# Designing an antibody Fv against a Streptomyces acyl carrier protein

The target acyl carrier protein: MDNTYERLVDILTDKFEIPAAHIDPQATLGELELDSLSAVELFVTLQDHYDVELDDSYASPDTSLETLASLVGTQLAAVRADRQ

The starting Fv: VH: QVQLQQSDAELVKPGASVKISCKASGYTITYLNIHWAKQKPEQGLEWIGYIDTFIGETKYNEKFKGKATLTADKSSSTAYMQLNSLTSEDSAVYFCKRSAYSHWGQGTTLTVSS VL: DIQMTQSPASLSVSVGETVTITCRASENALDWLAWYQQKQGKSPQLLVYAASKLADGVPSRFSGSGSGTQYSLKINSLQSEDFGSYYCQHLGGSPYTFGGGTRLEIK

Backbone model:
């Protein structure tokens, strides 16, 4: 489970240079002032990092970080089950 | 296929309350917020608010605070909007929609009539 | 609160013409802007998201453009099924405000 949120925070702070003070589980992608291109880059980064496909309809500006982490965790669990 | 199925049209008296449902299928309801919008006849769309169906947090357009209450039931994959203290100004079609970019329910017509 | 000013409010045009509808946001929308089409008696349907990306199944005669505070929806070579109402919506944060709408009618 559940380093997914912590990993997401690392990516946001390191690659996207979002100040750590702006990040909490309830913050949304739009509230972090990510534009639509940056949100796509975030999804590409997550897909590459976890070797999963994410449905990009879930890259909505109103998606909270906690919900995004939950989505990624669910997709990762599905991939692992499929490989076994 | 993603579907949002709303409850049937309502005819109610002034002062009453109504609860409109929005049942989600084809995806896991906790993955995306459910937004609500109002459309009066011959008029445009107004955003009412949304519920984060994972954590239960809500955000409202200031105009609708006190008028609308948004809830969700994860076990039945259903979001709800309750409208209180109804007046004729609340007569409209109400839509739910999945997140910012996605599917709309079919709409629920509310008629408030004396 | 973000205001969305959509123009024109109505437009009377013939099949085959090109139409441009605009939305101006009162503050930078960061390209989080959607366009919807609504036929009489129906729910709105997504046409364009992220200002310029066409939703699945939408004909290529539709296109979105713009950035910052100015956004446009263009319909090339208008077809009879394109008549109806069009709305923009700002999606970058609460409130998620709709534009006032554009009614597109047969001339």
């Amino acid at each position: 489970m559940d380093n997914t949120y912590e990993r997401l925070v690392d990516i946001l702070t390191d690659k996207f240079e979002i100040p750590a003070a702006h990040i909490d589980p309830q913050a949304t992608l739009g509230e972090l002032e990510l534009d639509s291109l940056s949100a796509v880059e975030l999804f590409v980064t997550l897909q590459d990092h976890y070797d999963v496909e994410l449905d990009d309809s879930y890259a909505s500006p109103d998606t909270s970080l906690e919900t995004l982490a939950s989505l990624v965790g669910t997709q990762l669990a599905a991939v692992r089950a499929d490989r076994q | 296929q993603v579907q949002l199925q709303q409850s049937d049209a309502e005819l109610v008296k002034p002062g009453a309350s109504v609860k409109i449902s929005c049942k989600a299928s084809g995806y896991t309801i906790t993955y995306l917020n459910i937004h609500w919008a109002k459309q009066k006849p011959e008029q445009g769309l107004e955003w009412i608010g949304y519920i984060d169906t994972f954590i239960g947090e809500t955000k409202y357009n200031e105009k609708f605070k006190g008028k609308a209450t948004l809830t969700a039931d994860k076990s039945s994959s259903t979001a709800y909007m309750q409208l209180n203290s109804l007046t004729s100004e609340d007569s409209a079609v109400y839509f739910c929609k999945r997140s910012a970019y996605s599917h709309w329910g079919q709409g629920t017509t509310l008629t408030v009539s004396s | 609160d973000i205001q969305m000013t959509q123009s024109p409010a109505s437009l009377s045009v013939s099949v085959g013409e090109t139409v441009t509808i605009t939305c101006r946001a009162s503050e930078n929308a960061l390209d989080w802007l959607a366009w919807y089409q609504q036929k009489q008696g129906k729910s709105p349907q997504l046409l364009v998201y992220a200002a310029s990306k066409l939703a699945d199944g939408v004909p290529s005669r539709f296109s979105g453009s713009g950035s910052g505070t100015q956004y446009s929806l263009k319909i090339n070579s208008l077809q009879s099924e394109d008549f109806g109402s069009y709305y923009c919506q700002h999606l970058g944060g609460s409130p998620y405000t709709f534009g006032g709408g554009t009614r597109l009618e047969i001339k």

The Fv covers a target loop containing Pro61 and Asp62, flanked by Tyr58, a helix bearing Glu66, Thr67 and Ser70, and an acidic stretch from Glu31 to Asp35. Target residues have no prefix, while H: and L: mark the antibody's heavy and light chains, each numbered sequentially.

All structures and binding outcomes here are computed predictions, not measurements. Each candidate is compared with the reference, the best design so far.

## The loops around Pro61 and Asp62

The first candidate has glycine in place of H:Ser99 in CDR-H3 and asparagine in place of L:Asp31 in CDR-L1, and its predicted affinity trails that of the reference. H:Ser99 grazes Ser60 and Asp62, and L:Asp31 grazes Ser36. The variant has no reliable pose, and such faint contacts leave the loss unexplained.

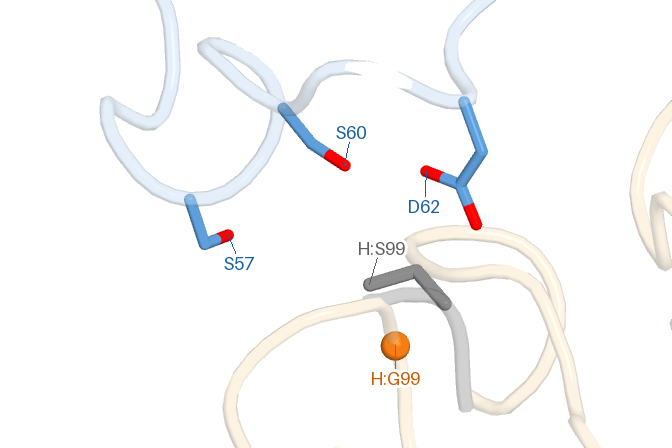
Glycine in place of H:Ser99 near Ser60 and Asp62, with old side chains gray, new ones orange and target residues blue. Throughout, dashed lines are the polar contacts of just the one model drawn; the text follows the consensus of the predictions, so the two can differ.

With threonine in place of H:Leu32 in CDR-H1, and methionine, lysine and leucine in place of H:Asp52, H:Phe54 and H:Glu57 in CDR-H2, binding is computed to be weaker. The original residues, in order, rest on Tyr58, hydrogen-bond to Ser64, cover Glu66 and Ser70, and touch Gln26. Methionine lacks aspartate's polar oxygens, but with no dependable pose, no single edit can be blamed.

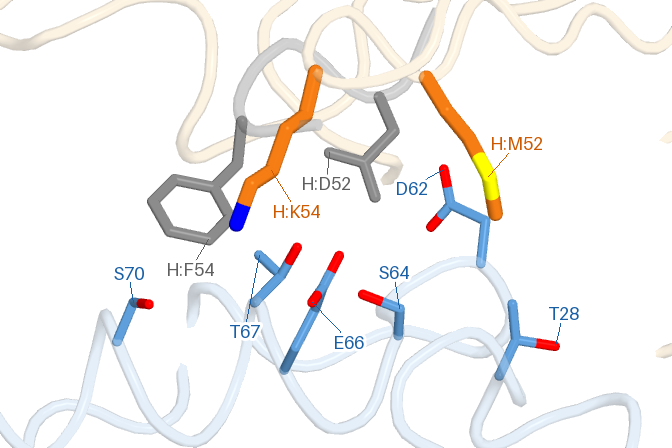
Lysine and methionine in place of H:Phe54 and H:Asp52, near Ser64, Glu66 and Ser70.

With serine in place of H:Glu57 and asparagine in place of H:Ala100 in CDR-H3, the predicted interaction benefits. Serine gives up the Gln26 contact. Alanine's backbone bonds to Ser60 and Asp62 and its packing on Pro61 give way to a hydrogen bond from asparagine to the target's Ser57 backbone. Meanwhile H:Ser99 bonds to Ser60 and H:Tyr27 reaches Tyr58. An amide plausibly suits exposed backbone, and shedding an acid may help against an acidic target. Both edits enter the reference.

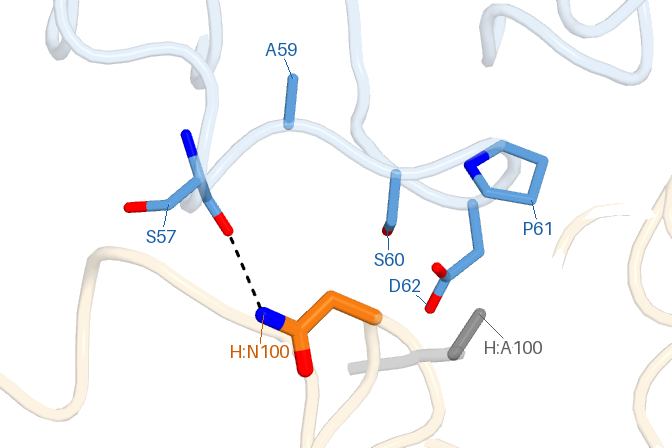
Asparagine in place of H:Ala100, beside the target's Ser57, Ser60 and Pro61.

Isoleucine in place of H:Asn33 in CDR-H1 brings a predicted loss of affinity. Asparagine packs against Asp62 and hydrogen-bonds to both its side chain and backbone, whereas the variant finds no convincing pose. A branched, nonpolar side chain may fit this spot poorly.

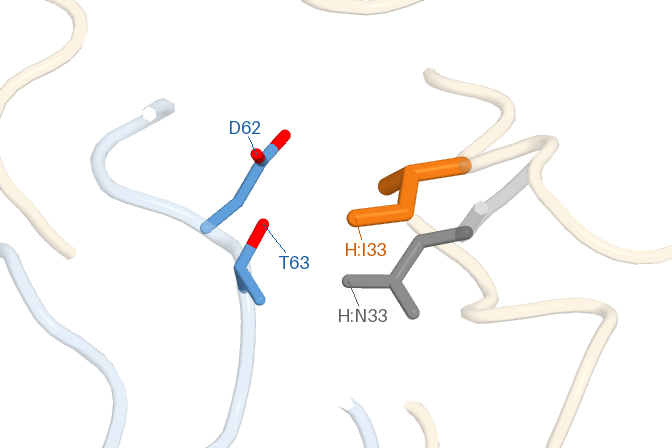
Isoleucine in place of H:Asn33, beside Asp62 and Thr63.

For proline in place of L:Trp32 in CDR-L1 and valine in place of L:Leu91 in CDR-L3, the computed call is strongly unfavorable. Tryptophan bonds to the Leu34 backbone and spreads over Leu34, Asp35, Ser36, Ala39 and Pro61, while leucine only brushes Pro61. No trustworthy pose emerges. Losing the broad indole ring is the likelier cause, though the edits are not separated.

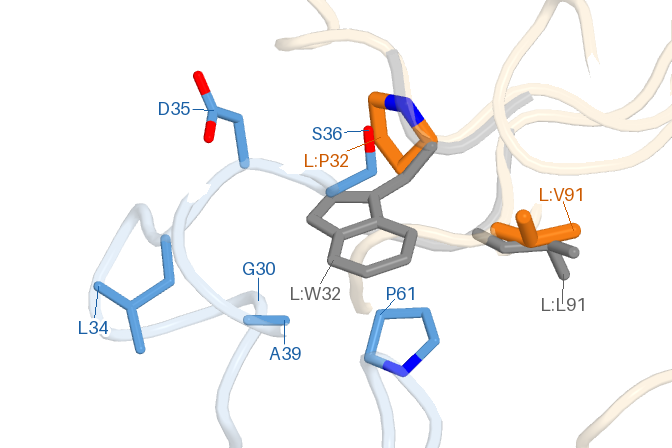
Proline and valine in place of L:Trp32 and L:Leu91, laid onto the earlier pose near Leu34, Asp35 and Pro61.

## CDR-H2 and the neighboring helix

In predicted binding, the candidate with histidine in place of H:Phe54 is improved. Phenylalanine now lies on Thr67 and Ser70, and histidine keeps both while also reaching Glu66. A smaller, polar ring probably matches these hydroxyl and carboxylate groups better. The edit is carried forward.

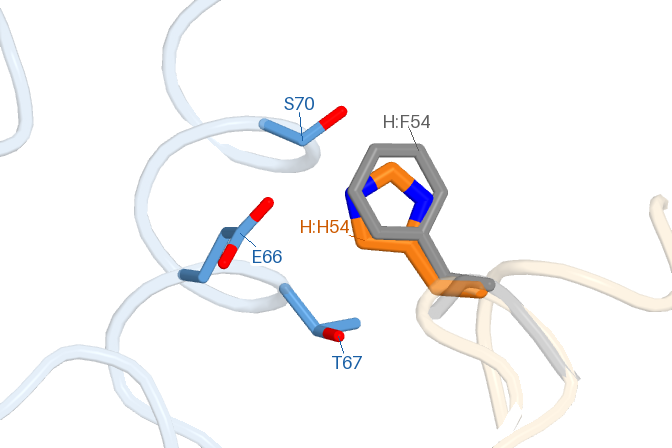
Histidine in place of H:Phe54, against Glu66, Thr67 and Ser70.

The predicted affinity with asparagine in place of H:Tyr50 in CDR-H2 roughly equals that of the reference. Tyrosine skims Thr28 and Asp62, and asparagine skims only Asp62, so little seems to be at stake in this pose. Tyrosine stays.

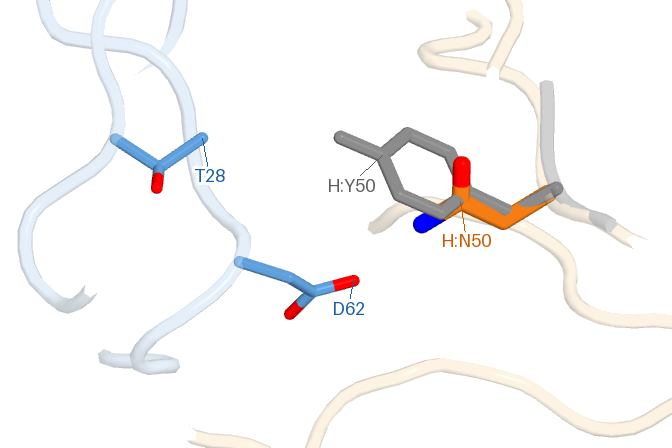
Asparagine in place of H:Tyr50, near Thr28 and Asp62.

Glycine in place of H:His54 gives weaker computed binding. Histidine's packing on Glu66, Thr67 and Ser70 disappears, and glycine makes no lasting contact. The position appears to need a side chain that reaches the helix.

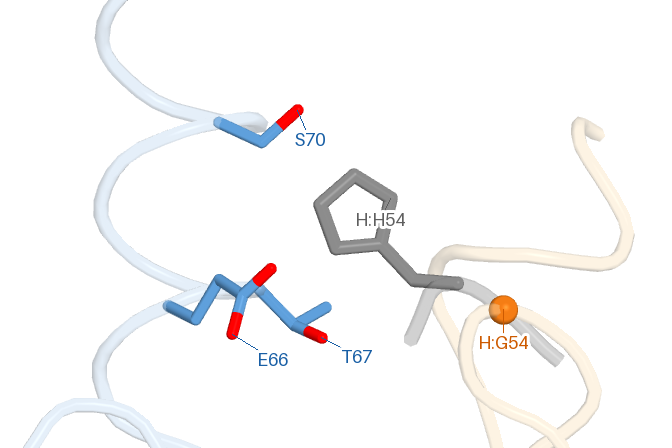
Glycine in place of H:His54, facing Glu66, Thr67 and Ser70.

## CDR-H1 and the light-chain rim

The next candidate has proline in place of H:Asn33, asparagine in place of L:Leu30 in CDR-L1, and serine and arginine in place of L:Gly92 and L:Gly93 in CDR-L3. Its predicted interaction benefits. Proline gives up the hydrogen bonds to Asp62 but packs on Asp62 and Thr63, while H:Tyr50 and H:Asp52 gain bonds to the backbones of Asp62 and Ser64, respectively. Unlike isoleucine, the compact ring may let the loops settle closer.

On the light chain, asparagine keeps leucine's contact with Asp35 but loses Glu33. Serine grazes Gly30 and Glu31, as glycine does, but no longer Pro61. Arginine brings a complementary charge just within reach of Glu31, where glycine makes no steady contact. The credit belongs to the group, and all four edits join the reference.

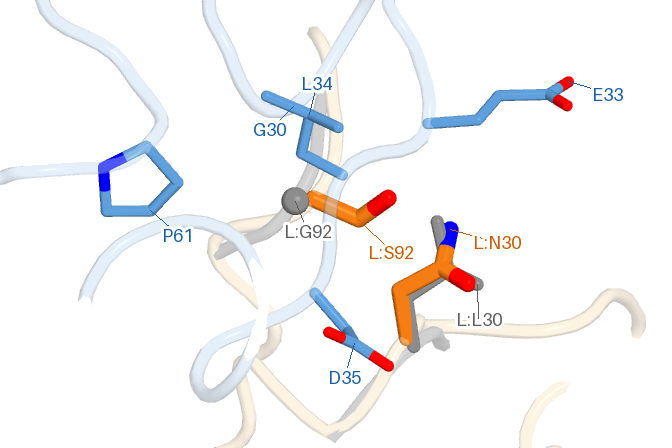
Asparagine and serine in place of L:Leu30 and L:Gly92, near Gly30, Glu33 and Asp35.

Isoleucine in place of L:Lys53 in CDR-L2 leaves predicted affinity about level. Neither residue holds a contact with the target, which likely explains why the lost charge matters little. Lysine stays.

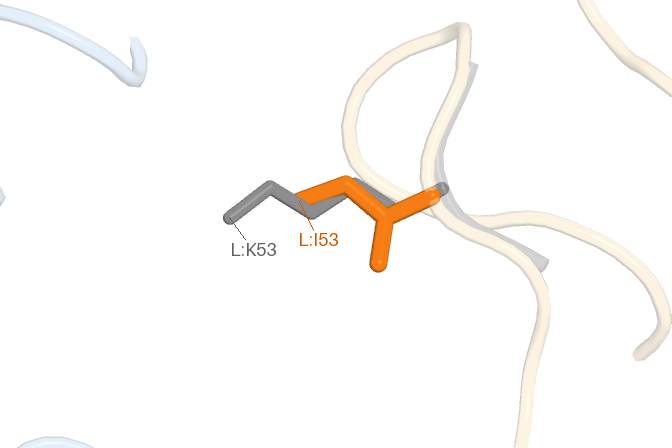
Isoleucine in place of L:Lys53, with no target residue close enough to draw.

For phenylalanine in place of H:Leu32, isoleucine in place of H:Pro33, glycine in place of H:Ser99 and tyrosine in place of L:Ser92, the computed call is strongly unfavorable. The pose shifts. Phenylalanine trades leucine's packing on Tyr58 for a backbone bond to it and packing on the target's Asp55 and Ser57, while tyrosine only brushes Gly30, Glu33 and Pro61. Isoleucine leaves Asp62 and Thr63, and glycine loses serine's bonds to Ser60 and Asp62.

H:His35 and H:Tyr50 also release Asp62, and H:Asp52 loses the Ser64 backbone. New contacts from H:His54 and L:Trp32 apparently cannot make up for this dismantled central network.

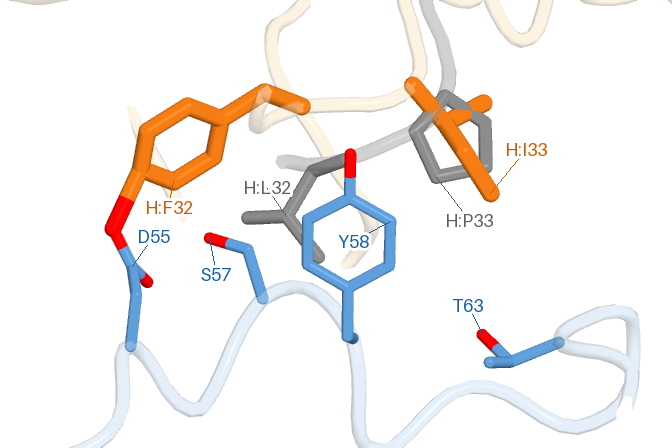
Phenylalanine and isoleucine in place of H:Leu32 and H:Pro33, near Tyr58 and Thr63, with the old binder laid onto the new pose.

With leucine in place of H:Tyr31, serine in place of H:Asp52, phenylalanine in place of H:Ile55 and valine in place of H:Asn100, predicted binding is badly impaired. Leucine keeps Tyr58 and Leu71, phenylalanine keeps Glu66, and both add Thr67. However, serine loses aspartate's bonds to Ser64 and Thr67, and valine exchanges the target's Ser57 and Ser60 for Pro61. H:Tyr50 also loses its bond to Asp62. Despite a new bond from H:Ser57 to Glu66, added nonpolar packing seems a poor substitute for the lost hydrogen bonds.

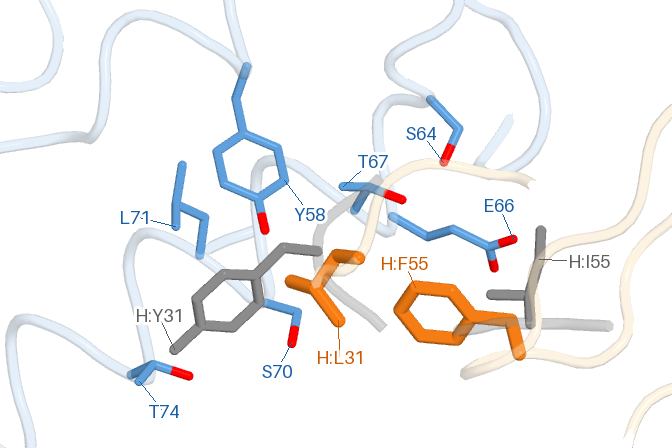
Leucine and phenylalanine in place of H:Tyr31 and H:Ile55, near Tyr58, Glu66, Thr67 and Leu71.

Restoring leucine in place of L:Asn30 gives a predicted affinity about equal to that of the reference. Leucine keeps Asp35 and adds Glu33 and a backbone bond to Ser36, with no clear return. Asparagine stays, though it probably contributes little to the earlier gain.

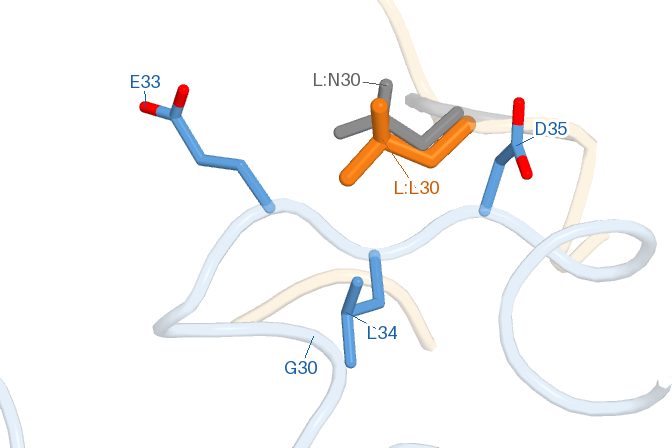
Leucine in place of L:Asn30, beside Glu33 and Asp35.

## The center and its flanks

With glutamine in place of H:His54, lysine in place of L:Asn30, histidine in place of L:Ser92 and arginine in place of L:Tyr96, binding is computed to be far weaker. The edits disturb contacts with Thr67 and Ser70, Asp35, the Gly30 edge and Asp62, respectively, and no reliable pose remains. Positive charge alone seems insufficient on this acidic surface, perhaps because the lost rings supply shape.

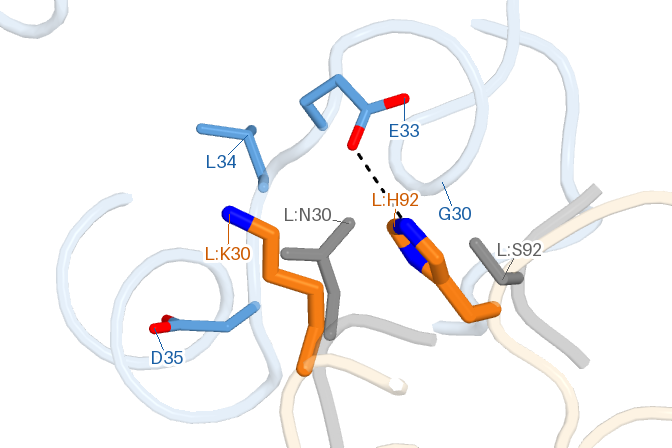
Lysine and histidine in place of L:Asn30 and L:Ser92, near Gly30, Glu33 and Asp35.

With aspartate in place of H:Tyr31 in CDR-H1, the predicted interaction is essentially unaffected. Both residues pack on Tyr58 and Leu71, so the aromatic ring appears dispensable despite these hydrophobic neighbors. The reference keeps tyrosine.

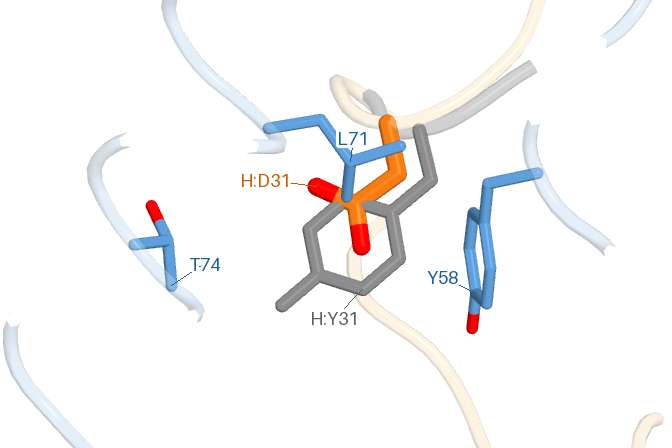
Aspartate in place of H:Tyr31, near Tyr58 and Leu71.

Arginine in place of H:His35, asparagine in place of H:Ile55, threonine in place of H:Ser99 and glutamine in place of H:Asn100 bring a large predicted loss. In the reference, H:His35 and H:Ser99 bond to Asp62, H:Ile55 rests on Glu66, and H:Asn100 bonds to the target's Ser57 backbone. The variant has no credible pose. Three polar residues grow larger at once, which may spoil closely spaced hydrogen bonds.

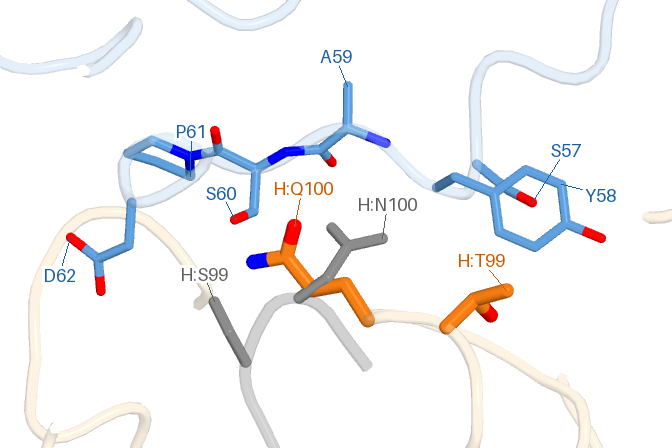
Glutamine and threonine in place of H:Asn100 and H:Ser99, along the target's Ser57 to Asp62.

For valine in place of H:His54, aspartate in place of both H:Ser57 and L:Leu91, and tyrosine in place of L:Ser92, the computed call is strongly unfavorable. Histidine covers Thr67 and Ser70, while the other original residues touch the target lightly at most. With no dependable pose, the lost ring and the acids added near an acidic surface are only possible causes.

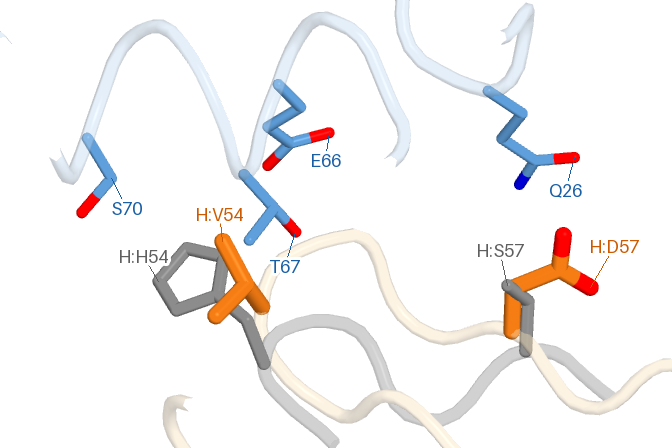
Valine and aspartate in place of H:His54 and H:Ser57, laid onto the earlier pose near Gln26, Glu66, Thr67 and Ser70.

## The whole interface

The best design carries H:Pro33, H:His54, H:Ser57, H:Asn100, L:Asn30, L:Ser92 and L:Arg93. It is predicted to bind far better than the start, with moderate confidence in the modelled interface.

Its sequence is: VH: QVQLQQSDAELVKPGASVKISCKASGYTITYLPIHWAKQKPEQGLEWIGYIDTHIGSTKYNEKFKGKATLTADKSSSTAYMQLNSLTSEDSAVYFCKRSNYSHWGQGTTLTVSS VL: DIQMTQSPASLSVSVGETVTITCRASENANDWLAWYQQKQGKSPQLLVYAASKLADGVPSRFSGSGSGTQYSLKINSLQSEDFGSYYCQHLSRSPYTFGGGTRLEIK

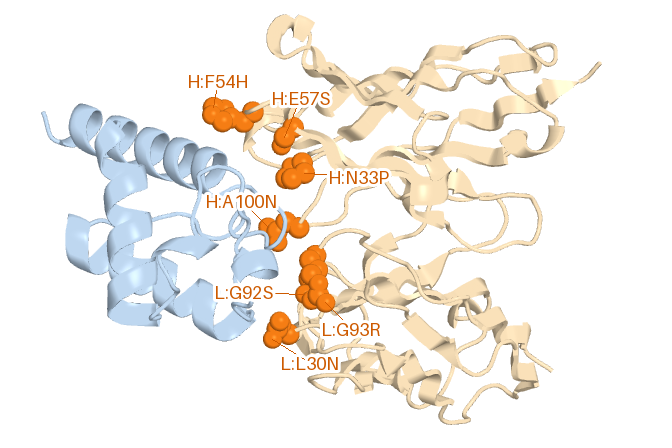
The final complex, with the target pale blue, the binder pale orange and side chains that differ from the start as orange spheres.

The predictions favor a closely fitted polar network around Asp62: hydrogen bonds from H:His35, H:Tyr50 and H:Ser99, with compact H:Pro33 and aromatic L:Tyr96 packed alongside. H:Asn100 offers an amide to the target's Ser57 backbone. The helix side favors a polar ring at H:His54 and short H:Asp52 bonding to Ser64 and Thr67. Opposite, broad L:Trp32 spans Asp35 to Pro61, and H:Lys59 forms a salt bridge with Glu31.

The positions of H:Tyr31, L:Asn30 and L:Lys53 tolerate the alternatives tried singly. The predictions argue against isoleucine at heavy position 33 and glycine at heavy position 54. Less certainly, since those edits come in groups, they disfavor removing L:Trp32, enlarging the central polar residues or trading their hydrogen bonds for hydrophobic bulk.